# Side-chain changes in a minibinder against a DUF6438 protein

The target was a DUF6438 domain-containing protein from Euryarchaeota: MCLLFPSGLANLSSEEAVRDIEITLERGMCFGTCPVYSVSLFGNGTITWMGEMYVEAAGNRTDSLDPALVIDLYDRLIEGGFLDLNDSYAYLNITDMPTATLTVRNGTNVKKVYHYHGDFTSPENLTYMENAVDLVANTSRWIGNSTFNEGTWGEPI

The starting design was a minibinder of 93 residues: GIKIELEIKKLKVDNPDYAAFRVTVKQYAYDEDGNLIPKPVLNTTIIFIFDKKKRKWKVLGIYGYRYDPNVPFDPKEQKRLAIEALPKPEELR

Folding the sequences together gives this model.
Amino acid sequence: MCLLFPSGLANLSSEEAVRDIEITLERGMCFGTCPVYSVSLFGNGTITWMGEMYVEAAGNRTDSLDPALVIDLYDRLIEGGFLDLNDSYAYLNITDMPTATLTVRNGTNVKKVYHYHGDFTSPENLTYMENAVDLVANTSRWIGNSTFNEGTWGEPI
Amino acid sequence: GIKIELEIKKLKVDNPDYAAFRVTVKQYAYDEDGNLIPKPVLNTTIIFIFDKKKRKWKVLGIYGYRYDPNVPFDPKEQKRLAIEALPKPEELR
């Protein structure tokens, strides 16, 4: 279900031209070895990566992909209701879980959603949106097969 | 062949209306000689909750990145994976 978008935003996205789009996923700390990084996808097809902790590729990396993939991802995020999400999902239903922040910029219009993954009220679709960014950027090549999935976050005592 | 390791951990939840689980899936492959390749080709962690009143599962997070050193970066494959990962429009109701 797509909420009604303002006509102006829909019209802007359909106009010619400069695909001034930036999609950024930031994954933050947990109580454990969760990968900590930032990845951005740009409308011109540029990928930027900054690996911080618990990733095989520490530091900055760059790559490129077909710009059409970034545009398709952007369109799917908008159609999936990203612009209508809350700015923050931060209830502490479970402690010590990781965070993800998904930011989508189109020109001067920016929507940023902070998502604590221990918040039971968060929409499931937001999780899939975050995962789609990783898949399109193929961040697994930079995260690698480190110990990030072997942390104790969320474990009972 | 393949080898799959599953780890399921029940998470502590103070709200009696919910149960929550961390599921880790590791998948391994074998080489041409039949030896297990020690580095997994898939290593995914997913957090699920179960809403006991609605009897419905919900995915809270996916920390699972398909690590496969033999799968090259391919723009056409990336588009296909991205489309398949997002919910279909009918699933957003």
């Amino acid at each position: 279900m797509c909420l009604l978008f303002p006509s102006g935003l829909a019209n802007l996205s359909s106009e010619e031209a400069v695909r001034d789009i930036e999609i950024t996923l930031e994954r933050g700390m947990c109580f454990g070895t969760c990968p900590v990084y930032s990845v951005s996808l740009f409308g011109n097809g540029t990928i930027t990566w900054m690996g911080e902790m618990y990733v095989e590729a520490a530091g900055n990396r760059t790559d490129s992909l077909d710009p059409a993939l970034v545009i398709d991802l952007y369109d799917r995020l908008i159609e999936g209701g990203f612009l209508d999400l809350n700015d923050s999902y931060a209830y502490l239903n479970i402690t010590d879980m990781p965070t993800a922040t998904l930011t989508v910029r189109n020109g001067t219009n920016v929507k940023k959603v902070y998502h604590y993954h221990g918040d039971f009220t968060s929409p499931e679709n937001l999780t899939y949106m975050e995962n789609a960014v990783d898949l399109v950027a193929n961040t697994s090549r930079w995260i690698g097969n480190s110990t990030f999935n072997e942390g104790t976050w969320g474990e009972p005592i | 062949g393949i080898k799959i390791e599953l780890e399921i951990k029940k998470l502590k939840v103070d709200n009696p209306d919910y149960a929550a689980f961390r599921v880790t899936v590791k998948q391994y492959a074998y080489d041409e000689d039949g030896n297990l390749i020690p580095k997994p080709v898939l290593n995914t962690t997913i957090i699920f909750i179960f809403d006991k009143k609605k009897r419905k599962w919900k995915v809270l997070g996916i920390y699972g990145y398909r690590y496969d050193p033999n799968v090259p970066f391919d723009p056409k494959e990336q588009k296909r994976l991205a489309i398949e990962a997002l919910p279909k429009p009918e699933e957003l109701r």

All structures and binding outcomes here are predictions from a modelled interface, not measurements.

The site combined a helical stretch of the target, bearing Glu124, Thr127, Tyr128 and Asn131, with loops that presented the hydrophobic Met97, Pro98, Phe120 and Trp153. The binder's fourth strand met the helix through backbone hydrogen bonds and Ile62, while its Tyr63 reached target Pro98, His117 and Trp153. Binder Ile47 lay against target Met97 and Trp153, and binder Val13, Tyr18, Ile49 and Leu60 gathered around target Phe120.

Each mutant was made from, and compared with, the best design so far, called the reference.

## I8L/Y65K

Together, I8L and Y65K were predicted to improve binding greatly. Binder position 8, in the first strand, had no lasting target contact as either residue. In the fourth strand, Tyr65 had rested against target Asp134 and Ser140, whereas the flexible lysine lay against Ser140 and Gly144. The binder shifted, bringing its Lys12 to target Pro156 and losing the hydrogen bond from its Thr45 to target Asn149.

Lysine may have suited this polar edge better than a bulky ring, but neither change was tested alone. Both were carried forward in the new reference.

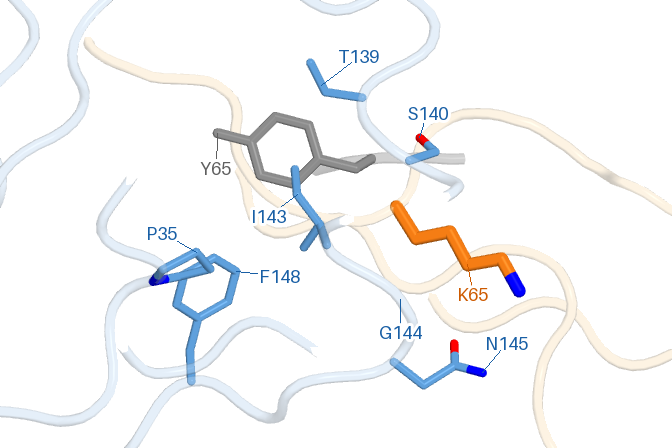
Y65K near target Ser140, Gly144 and Asn145, with the old side chain gray, the new one orange and target residues blue. Here and below, any dashes link polar atoms that lie close in one sampled model; the text goes by what most predictions agree on, which may be fewer bonds.

## Y18F/L60I

The pair Y18F/L60I was predicted to impair binding severely. In the reference, second-strand Tyr18 and fourth-strand Leu60 both touched target Phe120, and the Leu60 backbone hydrogen-bonded to target Thr127. The mutant could not be placed reliably on the target, so either the missing hydroxyl or the altered branching could have been responsible. Neither change was kept.

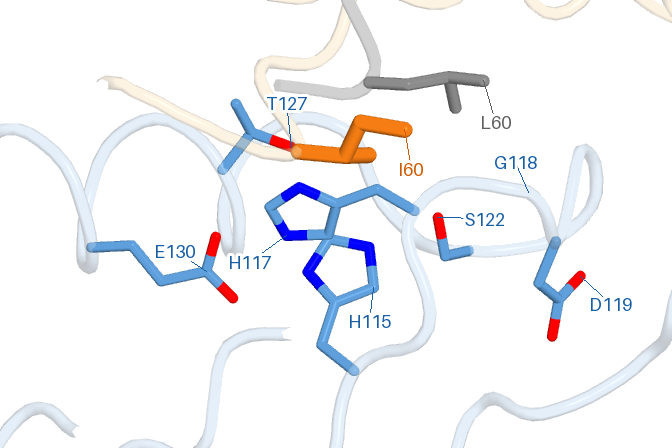
L60I laid onto the earlier design's pose, near target His115, His117 and Thr127.

## D14N

D14N was predicted to impair binding sharply and was dropped. Asp14, in a binder loop, had made no persistent target contact. Asn14 hydrogen-bonded to the backbone of target Leu92 and Asn93, but with the binder in a different pose. Removing the charge may have favored a poorer arrangement, showing that new hydrogen bonds need not mean a better interface.

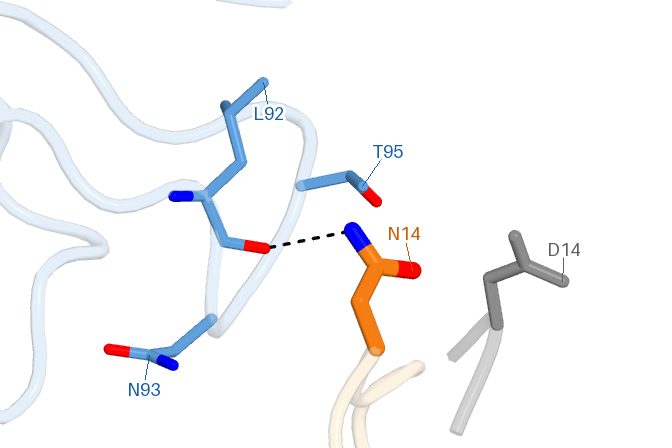
D14N beside target Leu92, Asn93 and Thr95, with the old binder laid onto the new pose.

## L92A

Shortening the binder's penultimate residue with L92A was predicted to impair binding greatly. This loop leucine had leaned on target Gly80 and Asn125, and the mutant had no dependable pose. Alanine probably offered too little surface to replace that packing, and leucine stayed.

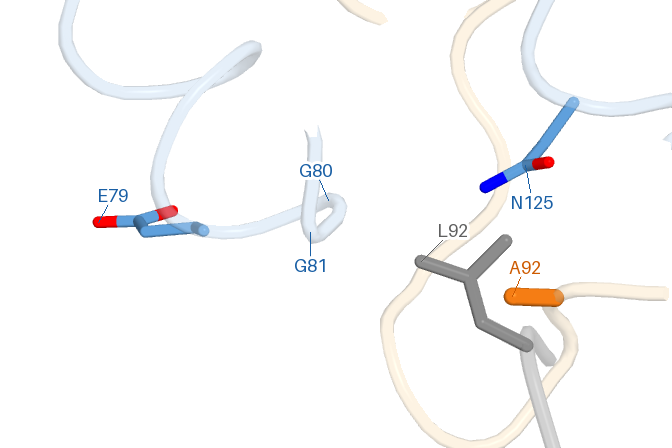
The binder's L92A change, with target Glu79, Gly80, Gly81 and Asn125.

## N43L

In the third strand, N43L was predicted to impair binding by a wide margin. Asn43 had only grazed target Asn145 and Ser146, and leucine merely brushed target Phe148. However, the binder shifted, parting its Leu11 and Lys12 from target Gly154 and Pro156 and breaking a salt bridge between its Lys39 and target Glu56. The faint local contacts did not explain so large an effect. Asn43 was retained.

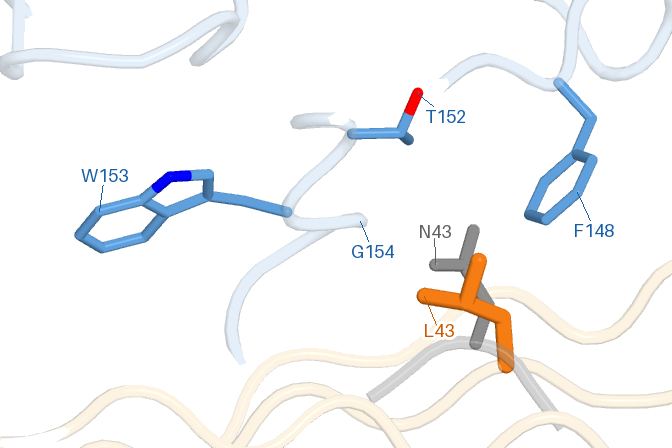
N43L near target Phe148 and Trp153, with the old binder superimposed on the new pose.

## R66L

R66L was predicted to leave binding about the same, so the reference stood. Fourth-strand Arg66 had formed a salt bridge with target Asp134 and a hydrogen bond with Asn131, but it also sat near the like charge of target Arg27. Leucine lay against Asn131 and Asp134 and preserved the backbone hydrogen bond to target Ser140.

Relief from repulsion, along with gains such as binder Ala20 meeting target Ile94, may have offset the lost polar bonds. The binder's Leu11, Lys12 and Lys39 contacts vanished here too, suggesting that their loss alone did not explain N43L.

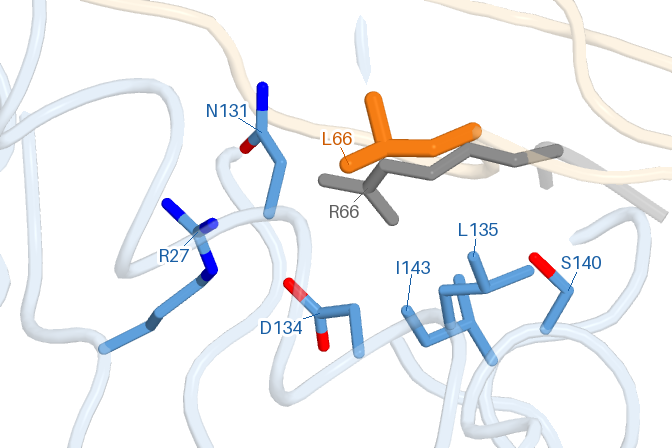
R66L among target Arg27, Asn131, Asp134 and Ser140.

## I62T

The change I62T was predicted to impair binding strongly and was discarded. Ile62, in the fourth strand, had nestled against Thr127, Tyr128 and Asn131 of the target helix. Threonine ended up skimming target Phe148 and Asn149 in another pose. It branches as isoleucine does but is smaller and polar, so it probably covered the helix less well.

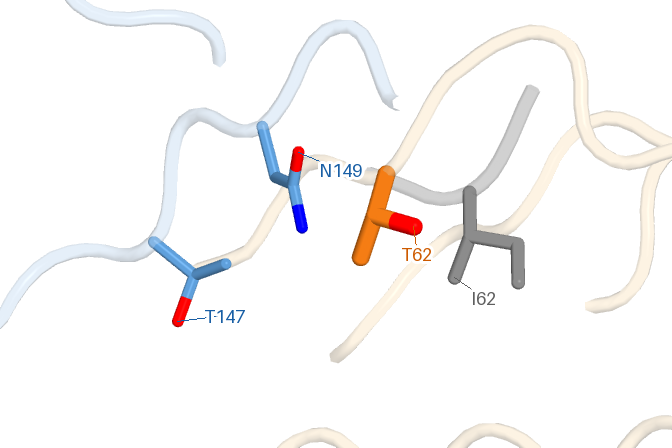
I62T near target Thr147 and Asn149, with the old binder laid onto the new pose.

## Y67D

Y67D, in a binder loop, was predicted to impair binding greatly. Tyr67 had made only glancing contact with target Asn138 and Ser140, and aspartate found no regular partner as the binder settled differently. Losing the ring or adding negative charge against an acidic target may have mattered, though the contacts left the cause open. Tyrosine was kept.

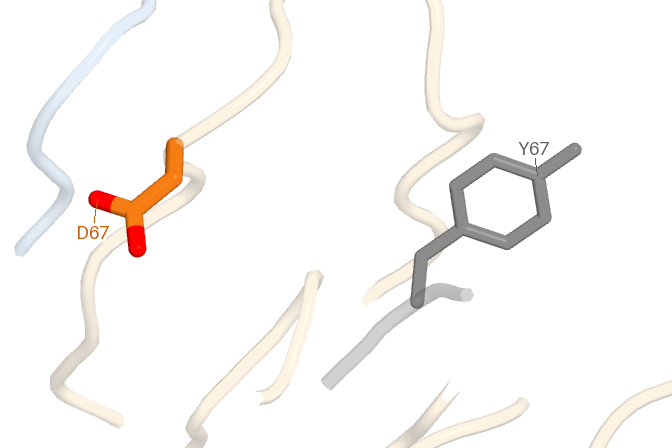
Y67D with the old binder laid onto the new pose and no target residue close enough to draw.

## I62L/I83K

Combining I62L with I83K was predicted to impair binding severely, and the reference held. While Ile62 had met target Thr127, Tyr128 and Asn131, Ile83 in the binder's helix had touched target Asp72, Leu73, Arg76 and Val136. No trustworthy pose emerged for the mutant. Reshaping position 62 and putting a charge beside hydrophobic residues were both plausible costs that could not be separated.

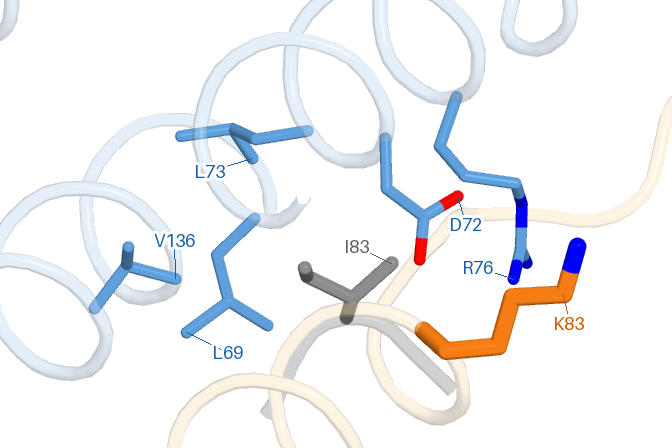
I83K laid onto the earlier design's pose, beside target Asp72, Leu73, Arg76 and Val136.

## I47R

I47R was predicted to impair binding heavily. From the third strand, Ile47 had fitted against target Met97 and Trp153, whereas the arginine mutant could not be positioned with confidence. A long, charged side chain is costly to bury and probably did not suit this nonpolar patch. Isoleucine remained.

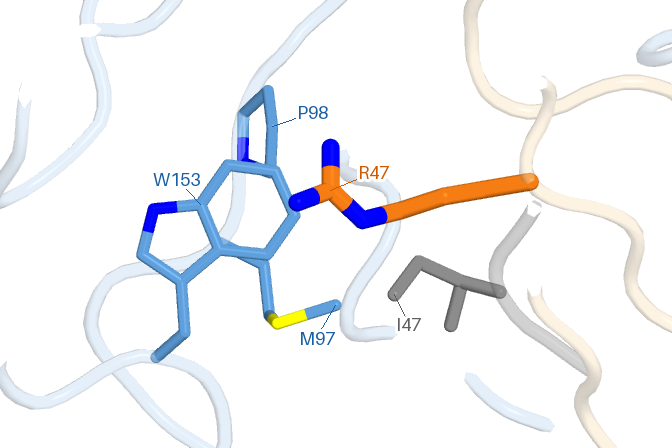
I47R laid onto the earlier design's pose, with target Met97, Pro98 and Trp153.

## I62R/Y63W

The neighboring changes I62R/Y63W were predicted to impair binding and were not adopted. Ile62 had sat on the target helix, while Tyr63 had touched target Pro98, His117 and Phe148 and hydrogen-bonded to His117. In a different pose, Arg62 formed salt bridges with target Glu150 and Glu155, and Trp63 met a surface including target Cys30, Cys34, Met97 and Pro98. These contacts may have repaid part of what was lost, but the share of each change was unknown.

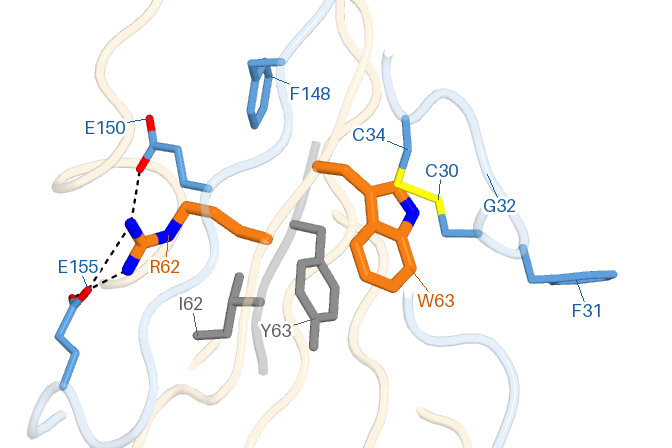
I62R/Y63W near target Cys30, Cys34, Glu150 and Glu155, with the old binder laid onto the new pose.

## L86E

Introducing a charge with L86E was predicted to impair binding greatly. Leu86, in a binder loop, had rested on target Arg76, Met129 and Ala132. Glutamate might have paired with that arginine, but the binder took another pose in which it had no stable contact. The position seemed to favor nonpolar packing, and leucine was retained.

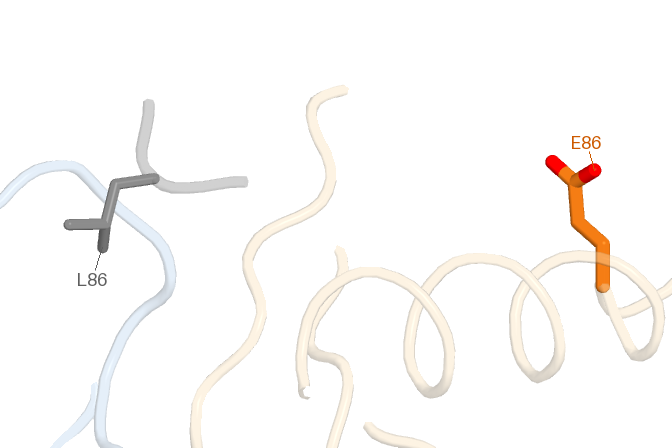
L86E with the old binder superimposed on the new pose and no target residue within drawing range.

## L11I

L11I was predicted to impair binding sharply, leaving the reference unchanged. Loop residue Leu11 had touched target Gly154, while isoleucine met target Ile94 in a shifted pose. Binder Lys12 and Arg22 also lost their packing against target Pro156 and Trp153, respectively. Branching closer to the backbone may have altered how the loop sat.

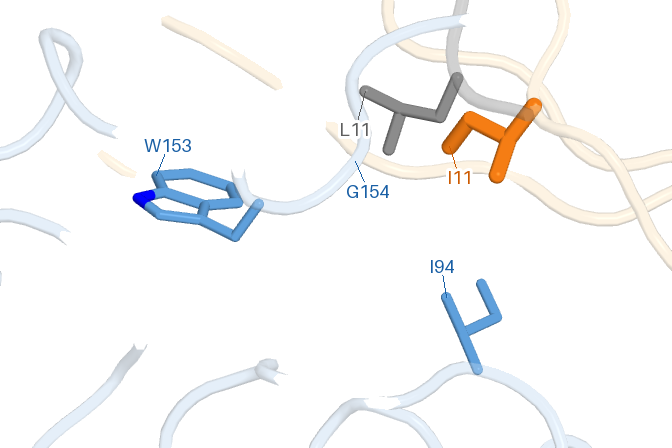
L11I with target Ile94, Trp153 and Gly154.

## V71T

V71T was predicted to improve binding, and it joined I8L/Y65K in the new reference. Neither valine nor threonine at this loop position held a lasting target contact. The pose shifted so that binder Val13 reached target Ile94, and binder Lys65 hydrogen-bonded to the backbone of target Gly144 and lay against Asn145. Binder Lys39 and Pro40 gave up contacts in exchange. The benefit was presumably indirect, perhaps from a polar side chain of similar size settling the loop differently.

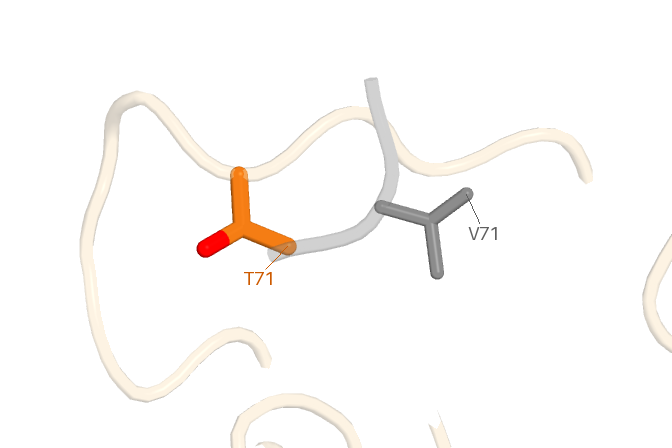
V71T with the old binder laid onto the new pose and no target residue near enough to show.

## I62M/Y67P

Against this reference, I62M/Y67P was predicted to impair binding severely. Ile62 had contacted target Thr127 and Tyr128, and Tyr67 had rested on target Asn145. In the mutant's different pose, Met62 touched target Phe148 and made a backbone hydrogen bond with Glu150, while Pro67 had no consistent partner. Methionine's flexibility, the lost aromatic ring or proline's backbone constraint could each have contributed. The pair was dropped.

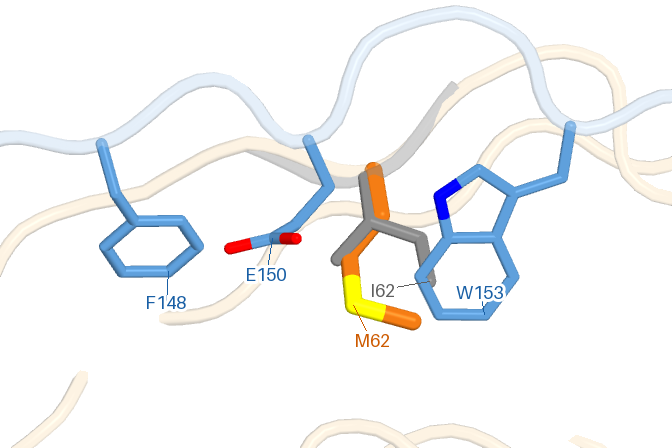
I62M near target Phe148, Glu150 and Trp153, with the old binder laid onto the new pose.

## I62A

On its own, I62A was predicted to impair binding greatly and was set aside. Packing against target Thr127 and Tyr128 disappeared, leaving Ala62 with a backbone hydrogen bond to target Glu150 in another pose. Like the earlier mutants at this position, it suggested that isoleucine's size, shape and hydrophobicity helped seat the strand on the helix.

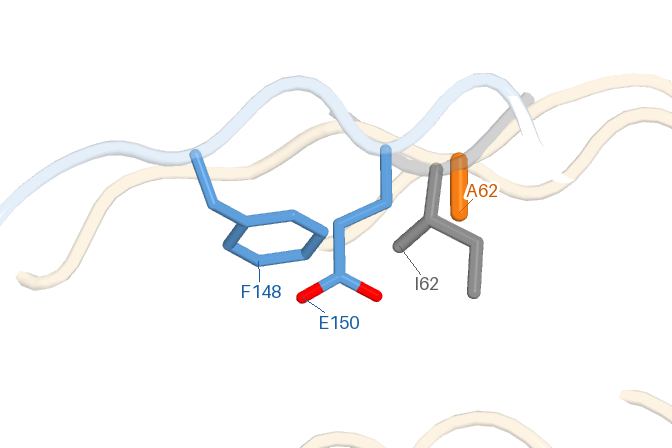
I62A beside target Phe148 and Glu150, with the old binder superimposed on the new pose.

## Y18A/R22Y

The second-strand pair Y18A/R22Y was predicted to impair binding strongly and was not kept. Ala18 still touched target Phe120, though with a much smaller side chain. Arg22 had hydrogen-bonded to the backbone of target Gly151 and formed a salt bridge with Glu155, which Tyr22 exchanged for packing against target Trp153. The cost could have come from the smaller residue, the lost polar bonds or both.

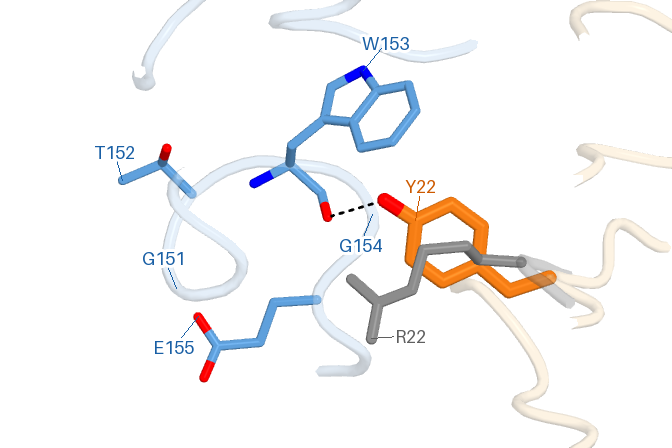
R22Y with target Gly151, Trp153 and Glu155.

## I8L/Y65K/V71T and what the target wanted

The best design carried I8L/Y65K/V71T and had a confidently modelled interface, with predicted binding far better than at the start: GIKIELELKKLKVDNPDYAAFRVTVKQYAYDEDGNLIPKPVLNTTIIFIFDKKKRKWKVLGIYGKRYDPNTPFDPKEQKRLAIEALPKPEELR

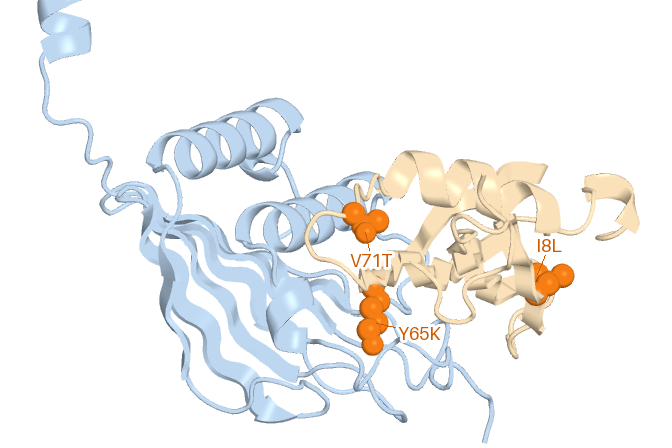
The whole final complex, with the target pale blue, the binder pale orange and the I8L/Y65K/V71T side chains as orange spheres.

The predictions favored a closely fitted hydrophobic center, most clearly binder Ile62 against target Thr127 and Tyr128, and binder Ile47 against target Met97 and Trp153. Binder Tyr63 at target His117, and binder Tyr18 and Leu60 at target Phe120, also carried the interface, although they were changed only in pairs.

Around that center, the favored design used long, charged side chains: binder Lys9 and Arg22 paired with target Glu155, binder Lys79 with target Glu124, and binder Lys65 with the backbone of target Gly144. Binder position 66 accepted arginine or leucine, and position 71 did better with threonine than valine.

The predictions argued against shrinking binder Ile62 or making it polar, and against the charges tried at positions 47, 67 and 86. They also favored keeping binder Leu11, Asp14, Asn43, Leu86 and Leu92, even though none was among the final contacts. Mild-looking changes outside the center were no safe choice, since several unsettled the modelled pose of the whole binder.